# Substitutions in a nanobody against a DUF2442 protein

The starting design is a 115-residue nanobody that sits side-on against its target, a DUF2442 domain-containing protein from Pseudomonadota, using its framework as well as its CDR loops. Every structure and binding effect described here comes from computation rather than measurement.

Target sequence: MPPWKALELDWEVVEARVLAHGVFKVKFADGLEGVVRFAPSAYRGVFAKLRDPAEFNKLYVNDYFVTWPGELDLAPDAMHHFIKESGEWLLQ

Starting nanobody: QVQLQESGGGLVQAGGSLRLSCAVSGISVSLANLYWYRQAPGKQRELVAIITSSGRIEYADSAKGRFTISRDNTKNTVYLQMDNLKPEDTAVYYCNAHFQPLSYWGQGTQVTVSS

Predicted complex (target, then binder):
Amino acid sequence: MPPWKALELDWEVVEARVLAHGVFKVKFADGLEGVVRFAPSAYRGVFAKLRDPAEFNKLYVNDYFVTWPGELDLAPDAMHHFIKESGEWLLQ
Amino acid sequence: QVQLQESGGGLVQAGGSLRLSCAVSGISVSLANLYWYRQAPGKQRELVAIITSSGRIEYADSAKGRFTISRDNTKNTVYLQMDNLKPEDTAVYYCNAHFQPLSYWGQGTQVTVSS
């Protein structure tokens, strides 16, 4: 038990794994698990590069955040919220 | 584009105070959840303080009673007032904003507390 982690958040991401292009599974520190899914319409703006499966597959967890290279971080509080309600977060 | 810029860090003796600022552009701080994190050398980033869009505030146990998060919606700026600083507070402090679907980070400001 690390003493430096005094404030524990339910939405801290501890694991993320790509399941398919546009779909990844995530596990939170509170034990919640679920799926994040990209609709075809989501591949625009800062997400446009992820239309390429090779770029999508570079997803990793950095200090409890899901991210892609270039500091493309998803908001984990929103992710946790939607997964808690329905088992998935659909990005559109 | 969204940008977060921290300022106000520096060298201070134990027991002293610093006020960190995070200037935000591209989003309204009133619509975001705002966080201060810190990262000491060789450690993972740790959450220090939260202020949500609704104004709810929370602190890490190590910060309670010593640090105060606040925001000024007219200046679009978030603050961390740090009092009674300790050497253990030495870290790079990061401002973080969650504005769905993305999380945005500042570049960090160094706080060094000497004994």

Residues are numbered sequentially along each chain, not by an antibody scheme. In CDR3, the backbones of P101 and S103 hydrogen-bond to those of target A75 and D73, while P101 and L102 lie against target F47. Binder N33, Y35 and H98 all hydrogen-bond to D77, on a target helix. In the framework, Y37 and W105 meet target F65, R45 forms a salt bridge with target D63, and L47 covers target L7 and L9.

Each mutant is made from the running best, initially this design, and compared with it.

## Mutant 1

With Y to H at position 35 and E to R at position 58, computed binding goes down sharply. Y35 rests on target W11 and bonds to D77, whereas E58 only grazes target L7. A shorter histidine might not reach as tyrosine does, but the mutant has no reliable pose to check. The starting design stays.

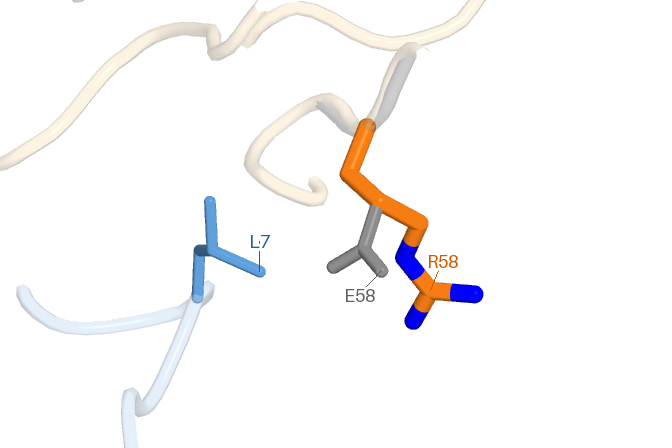
E to R at position 58 near target L7, with the mutant laid onto the earlier pose: old side chain gray, new one orange, target blue. These views use one predicted model apiece and draw its polar contacts as dashes; the text follows the consensus of the predictions, so the two can differ.

## Mutant 2

H to R at position 98 and L to P at position 102 are predicted to diminish binding greatly. H98 normally nestles among target W11, F65, P76 and D77, and L102 contacts target F47. The model cannot place this mutant with confidence. Arginine may fit poorly, or a second consecutive proline may distort CDR3.

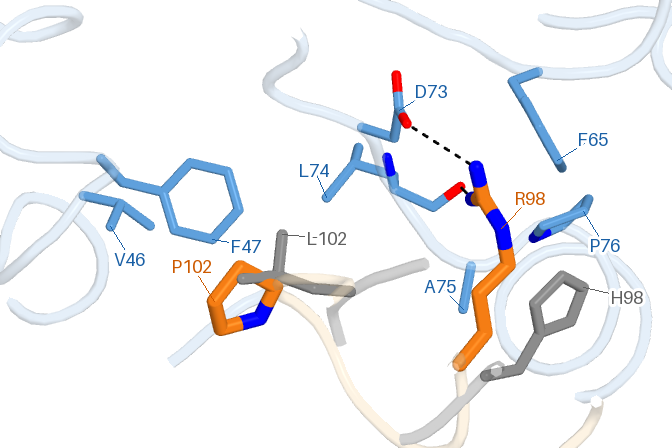
H to R at position 98 and L to P at position 102, with target F47, F65 and P76.

## Mutant 3

Combining E to M at position 58 with P to M at position 101 makes the nanobody far less likely to bind, by the model. The P101 ring lies against target F47 and W89. Methionine is hydrophobic too but lacks proline's backbone restraint, a possible cause that stays speculative without a dependable pose.

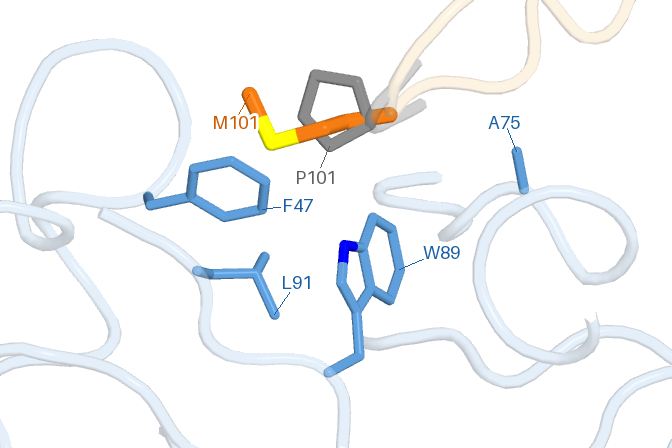
P to M at position 101, beside target F47, A75, W89 and L91.

## Mutant 4

After N to G at position 33 and P to L at position 101, predicted binding is greatly reduced. Glycine removes the amide that bonds to target D77, and leucine replaces the ring facing target F47 and W89. Either could matter, and the mutant's placement is too uncertain to tell.

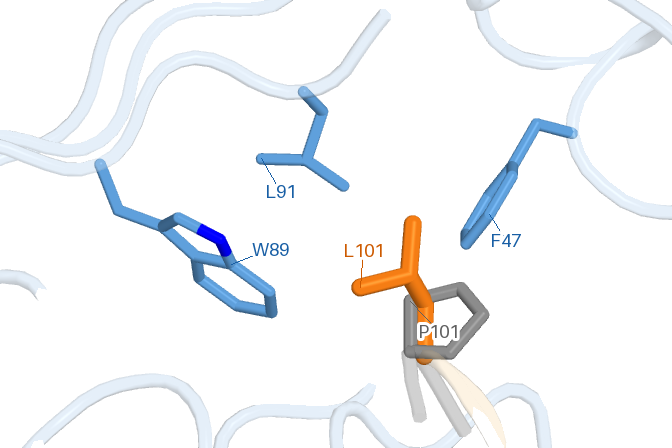
P to L at position 101, facing target F47, W89 and L91.

## Mutant 5

With T to Y at position 52 and S to A at position 103, computed binding goes up. Neither residue at 52 makes a stable target contact. A103 keeps the packing with target F65 and the backbone bond to D73, so the serine hydroxyl looks dispensable. Its packing against target D73 is lost, as is that of H98 against target A75, leaving the gain unexplained. This mutant becomes the running best.

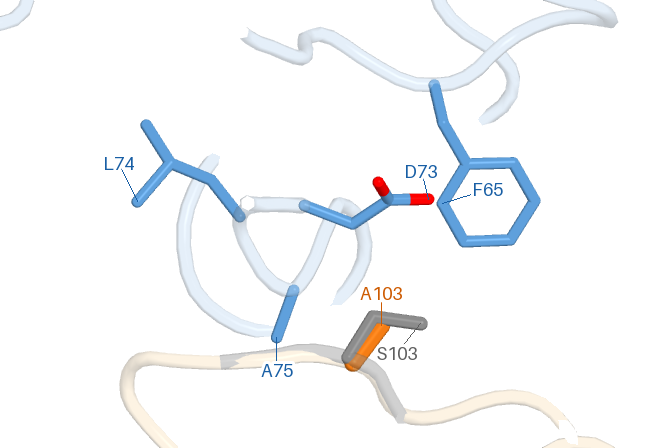
S to A at position 103, alongside target F65, D73, L74 and A75.

## Mutant 6

P to E at position 101 and A to T at position 103 reduce predicted binding severely. The backbone bonds survive, E101 adds contact with target L91, and T103 with target D73 and A75, although Q100 leaves target A78. The likely cost is a carboxylate stranded among hydrophobic side chains, though the branched threonine may contribute.

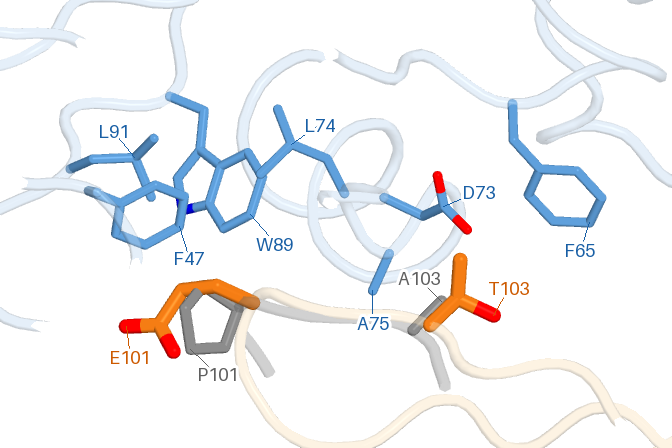
P to E at position 101 and A to T at position 103, with target F47, F65, D73 and W89.

## Mutant 7

The mutant carrying Y to F at position 59 and P to S at position 101 is less likely to bind, by the model. F59 brushes target L7 just as tyrosine does. S101 retains the backbone bond to target A75 and contact with W89 but loses F47, and Q100 loses target A78. Thinner packing around CDR3 is the more plausible cause.

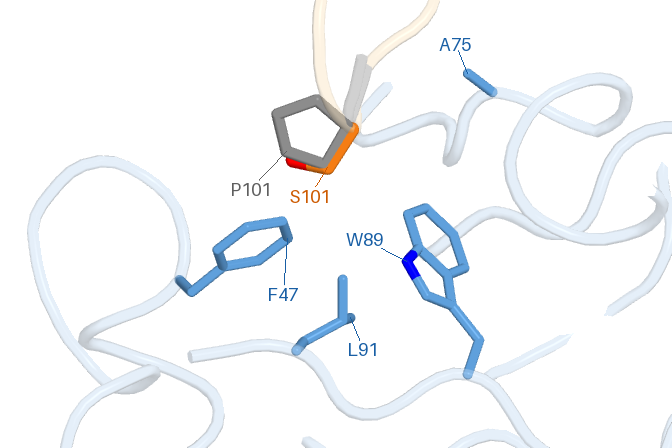
P to S at position 101, near target F47, A75 and W89.

## Mutant 8

Q to Y at position 100 and L to F at position 102 are predicted to diminish binding. Y100 reaches target F82 and hydrogen-bonds to W89, and F102 adds target V46. Between them, however, P101 comes off target F47. The larger rings may make their new contacts at the expense of the proline's fit.

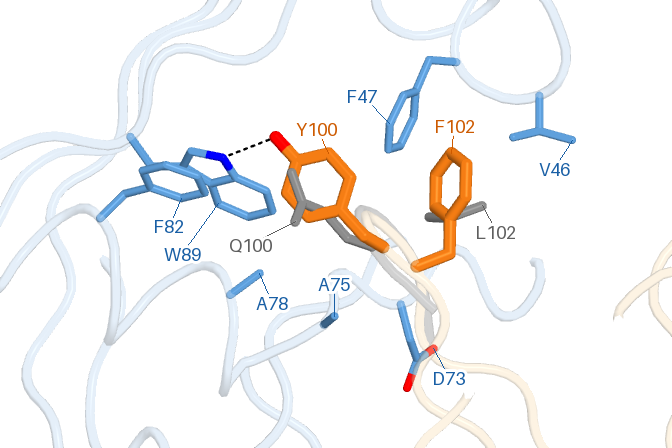
Q to Y at position 100 and L to F at position 102, with target V46, F47, F82 and W89.

## Mutant 9

For E to Y at position 58 and Y to D at position 59, computed binding goes down steeply. Y58 settles onto target L7, but D59 has no lasting contact and binder L47 loses its hold on that same leucine. Displacing the framework contact may be costly, though these modest shifts hardly explain so large a drop.

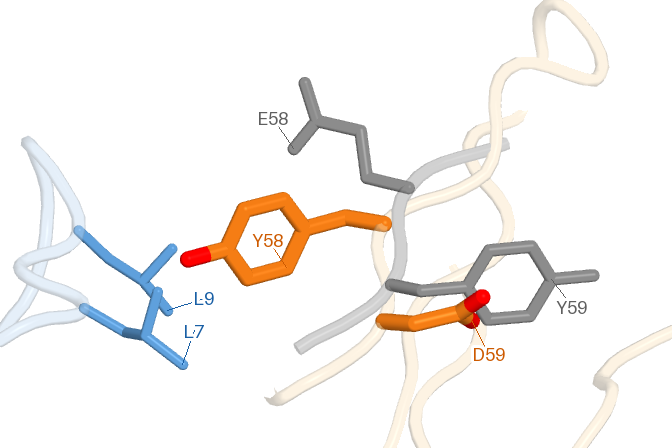
E to Y at position 58 and Y to D at position 59, near target L7 and L9.

## Mutant 10

Y to G at position 59 with P to L at position 101 leaves predicted binding reduced. G59 gives up a marginal touch on target L7. Like serine, L101 keeps target A75 and W89 but misses F47, and Q100 again leaves target A78. Although Y37 gains contact with target F65, the pattern suggests that hydrophobicity cannot stand in for proline's shape.

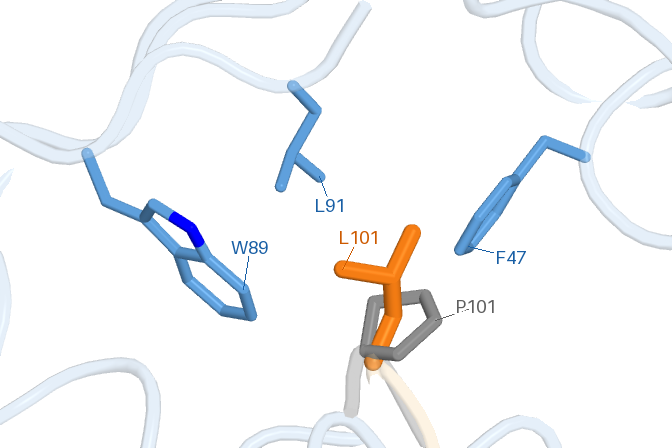
P to L at position 101, shown with target F47, W89 and L91.

## Mutant 11

By the model, N to T at position 33 and H to F at position 98 make the nanobody much less likely to bind. F98 packs against the same target residues as histidine, but neither it nor T33 hydrogen-bonds to target D77. This points to a carboxylate that needs polar partners when covered, although the two losses cannot be weighed separately.

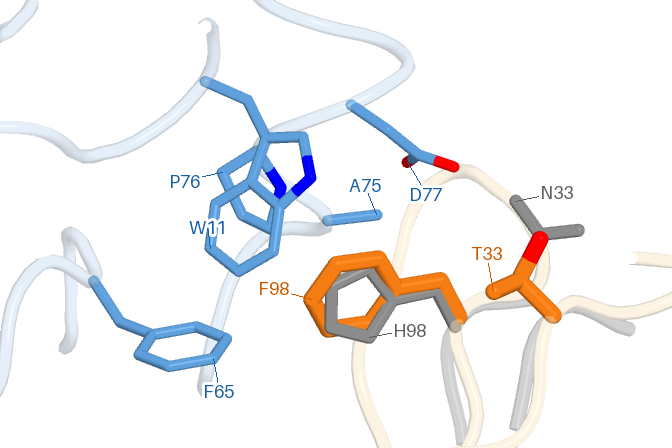
N to T at position 33 and H to F at position 98, around target W11, F65, P76 and D77.

## Mutant 12

With Y to M at position 35 and E to D at position 58, predicted binding is essentially unchanged. M35 only skims target W11, where tyrosine makes fuller contact, but I50 now reaches that tryptophan and D58 rests on target L7. These changes may offset one another. Neither substitution is carried forward.

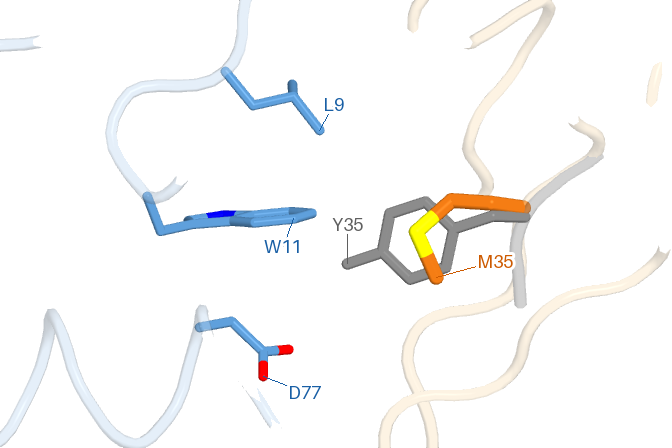
Y to M at position 35, beside target L9, W11 and D77.

## Mutant 13

Y to W at position 35 and I to F at position 50 send computed binding far down. W35 contacts target W11 and D77, and H98 regains target A75. F50, however, loses isoleucine's contact with target L7 and finds no stable replacement. Two enlarged side chains may be more than this part of the interface can seat.

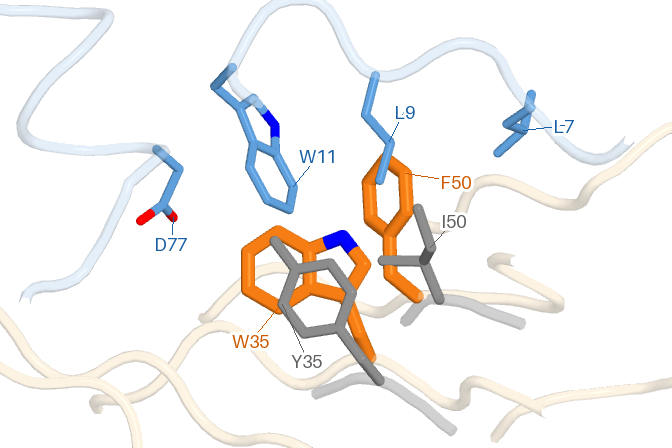
Y to W at position 35 and I to F at position 50, with target L7, L9, W11 and D77.

## Mutant 14

Following E to S at position 58 and P to G at position 101, predicted binding is reduced. G101 keeps the backbone bond to target A75 but has no side chain for F47 or W89, and Q100 slips off target A78. Packing gained by binder S58, Y37 and H98 apparently cannot make up for the missing ring and a presumably looser loop.

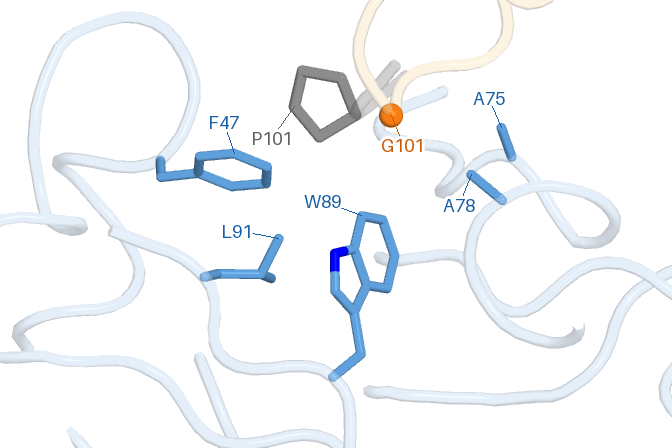
P to G at position 101, near target F47, A75, A78 and W89.

## Mutant 15

Y to I at position 35 and Y to R at position 59 are predicted to boost binding. Neither new side chain holds a target contact, so the tyrosines' contacts with target W11 and, faintly, L7 disappear. Instead, binder I50 packs against W11, Y52 hydrogen-bonds to it, and Y37 meets target F65. A smaller residue at 35 may let its neighbours close in, though R59 could also contribute. Both substitutions join the running best.

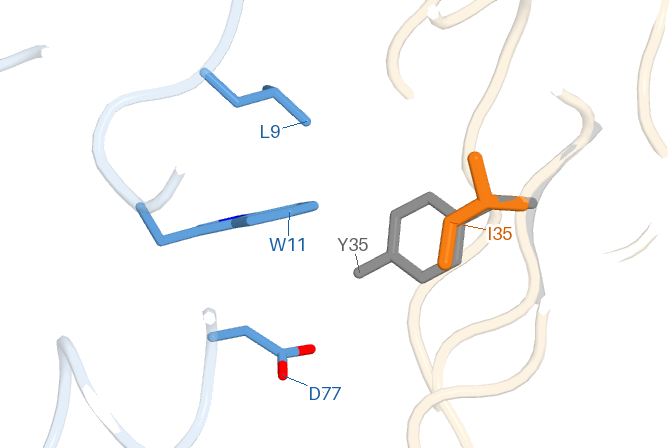
Y to I at position 35, with target L9, W11 and D77.

## Mutant 16

With A to P at position 32 and I to L at position 35, predicted binding is improved. L35 reaches target W11, while I50 shifts from there to target L9 and Y52 loses its hydrogen bond. Binder R45 and L47 gain backbone hydrogen bonds to target D63 and L7. Leucine's shape may seat the framework better, and P32, which like alanine has no regular target contact, may stiffen CDR1. The pair is carried forward.

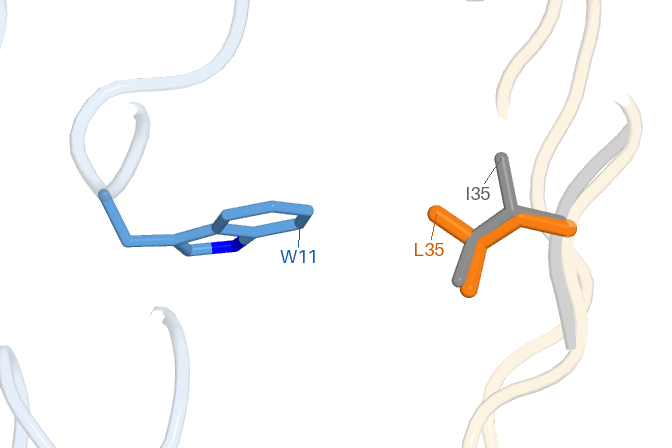
I to L at position 35, next to target W11.

## Mutant 17

H to W at position 98 and L to F at position 102 make binding far less likely, by the model. W98 extends to target L9 and F102 to target V46, but the hydrogen bond from position 98 to target D77 is gone. Binder L35 and I50 also lose target W11 and L9, although Y52 picks up W11. The bulky indole probably disturbs its neighbours while failing to satisfy the aspartate.

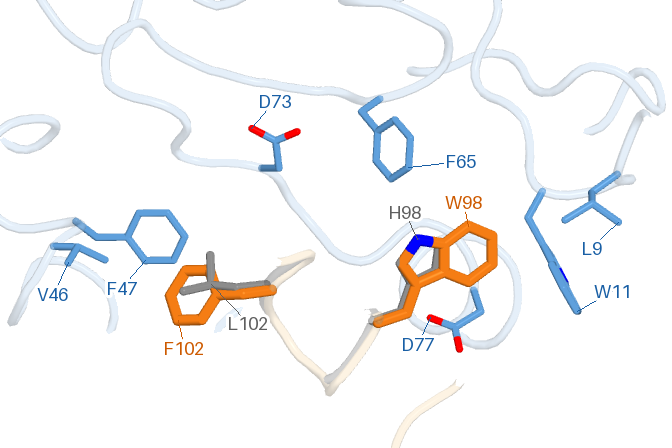
H to W at position 98 and L to F at position 102, among target L9, W11, V46, F47 and D77.

## Mutant 18

After H to R at position 98 and A to S at position 103, computed binding goes down heavily. Despite its positive charge, R98 loses target D77 while keeping W11, F65 and P76. S103 trades packing with target F65 for D73, and binder L35 and Q44 come away from target W11 and D63. Geometry seems to count for more than charge at 98, though the return to serine may share the blame.

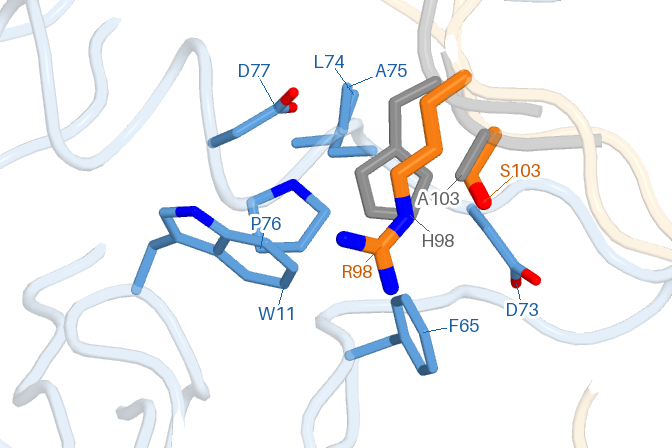
H to R at position 98 and A to S at position 103, with target W11, F65, D73 and D77.

## The final design

The overall best is mutant 16, with a confidently modelled interface and predicted binding greatly improved over the start. It carries P32, L35, Y52, R59 and A103, accumulated through mutants 5, 15 and 16.

Final nanobody: QVQLQESGGGLVQAGGSLRLSCAVSGISVSLPNLLWYRQAPGKQRELVAIIYSSGRIERADSAKGRFTISRDNTKNTVYLQMDNLKPEDTAVYYCNAHFQPLAYWGQGTQVTVSS

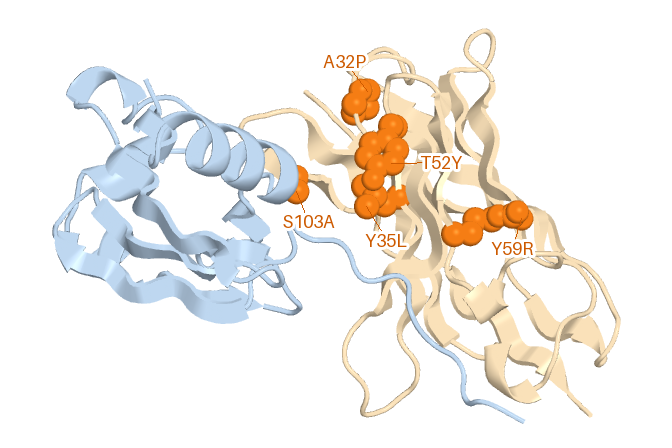
The whole final complex, target pale blue and binder pale orange, with side chains that differ from the start as orange spheres.

## What this target wants

The predictions favor compact hydrogen-bonding partners for target D77, supplied by N33 and H98. Every mutant replacing H98 fares far worse, whether with an aromatic or a basic residue. They also favor proline at 101 against target F47 and W89, leucine at 102, and a small residue at 103, with the CDR3 backbone bonded to target D73 and A75.

Opposite target W11, the preferred design has a medium-sized aliphatic residue, leucine, at 35. The rest of that face supports it: binder L47 and I50 cover the target's L7 and L9 patch, Y37 and W105 meet target F65, and Q44 and R45 engage target D63. Binder E46 and nearby framework residues surround target W4.

The predictions argue against charge or extra flexibility at 101, and against enlarging 35 and 50, or 100 and 102, to aromatic pairs. Added contacts often accompany weaker predicted binding when established ones are lost. Because every mutant carries two substitutions, these preferences for individual positions remain inferences, especially for P32, Y52 and R59, which make no steady contact in the final complex.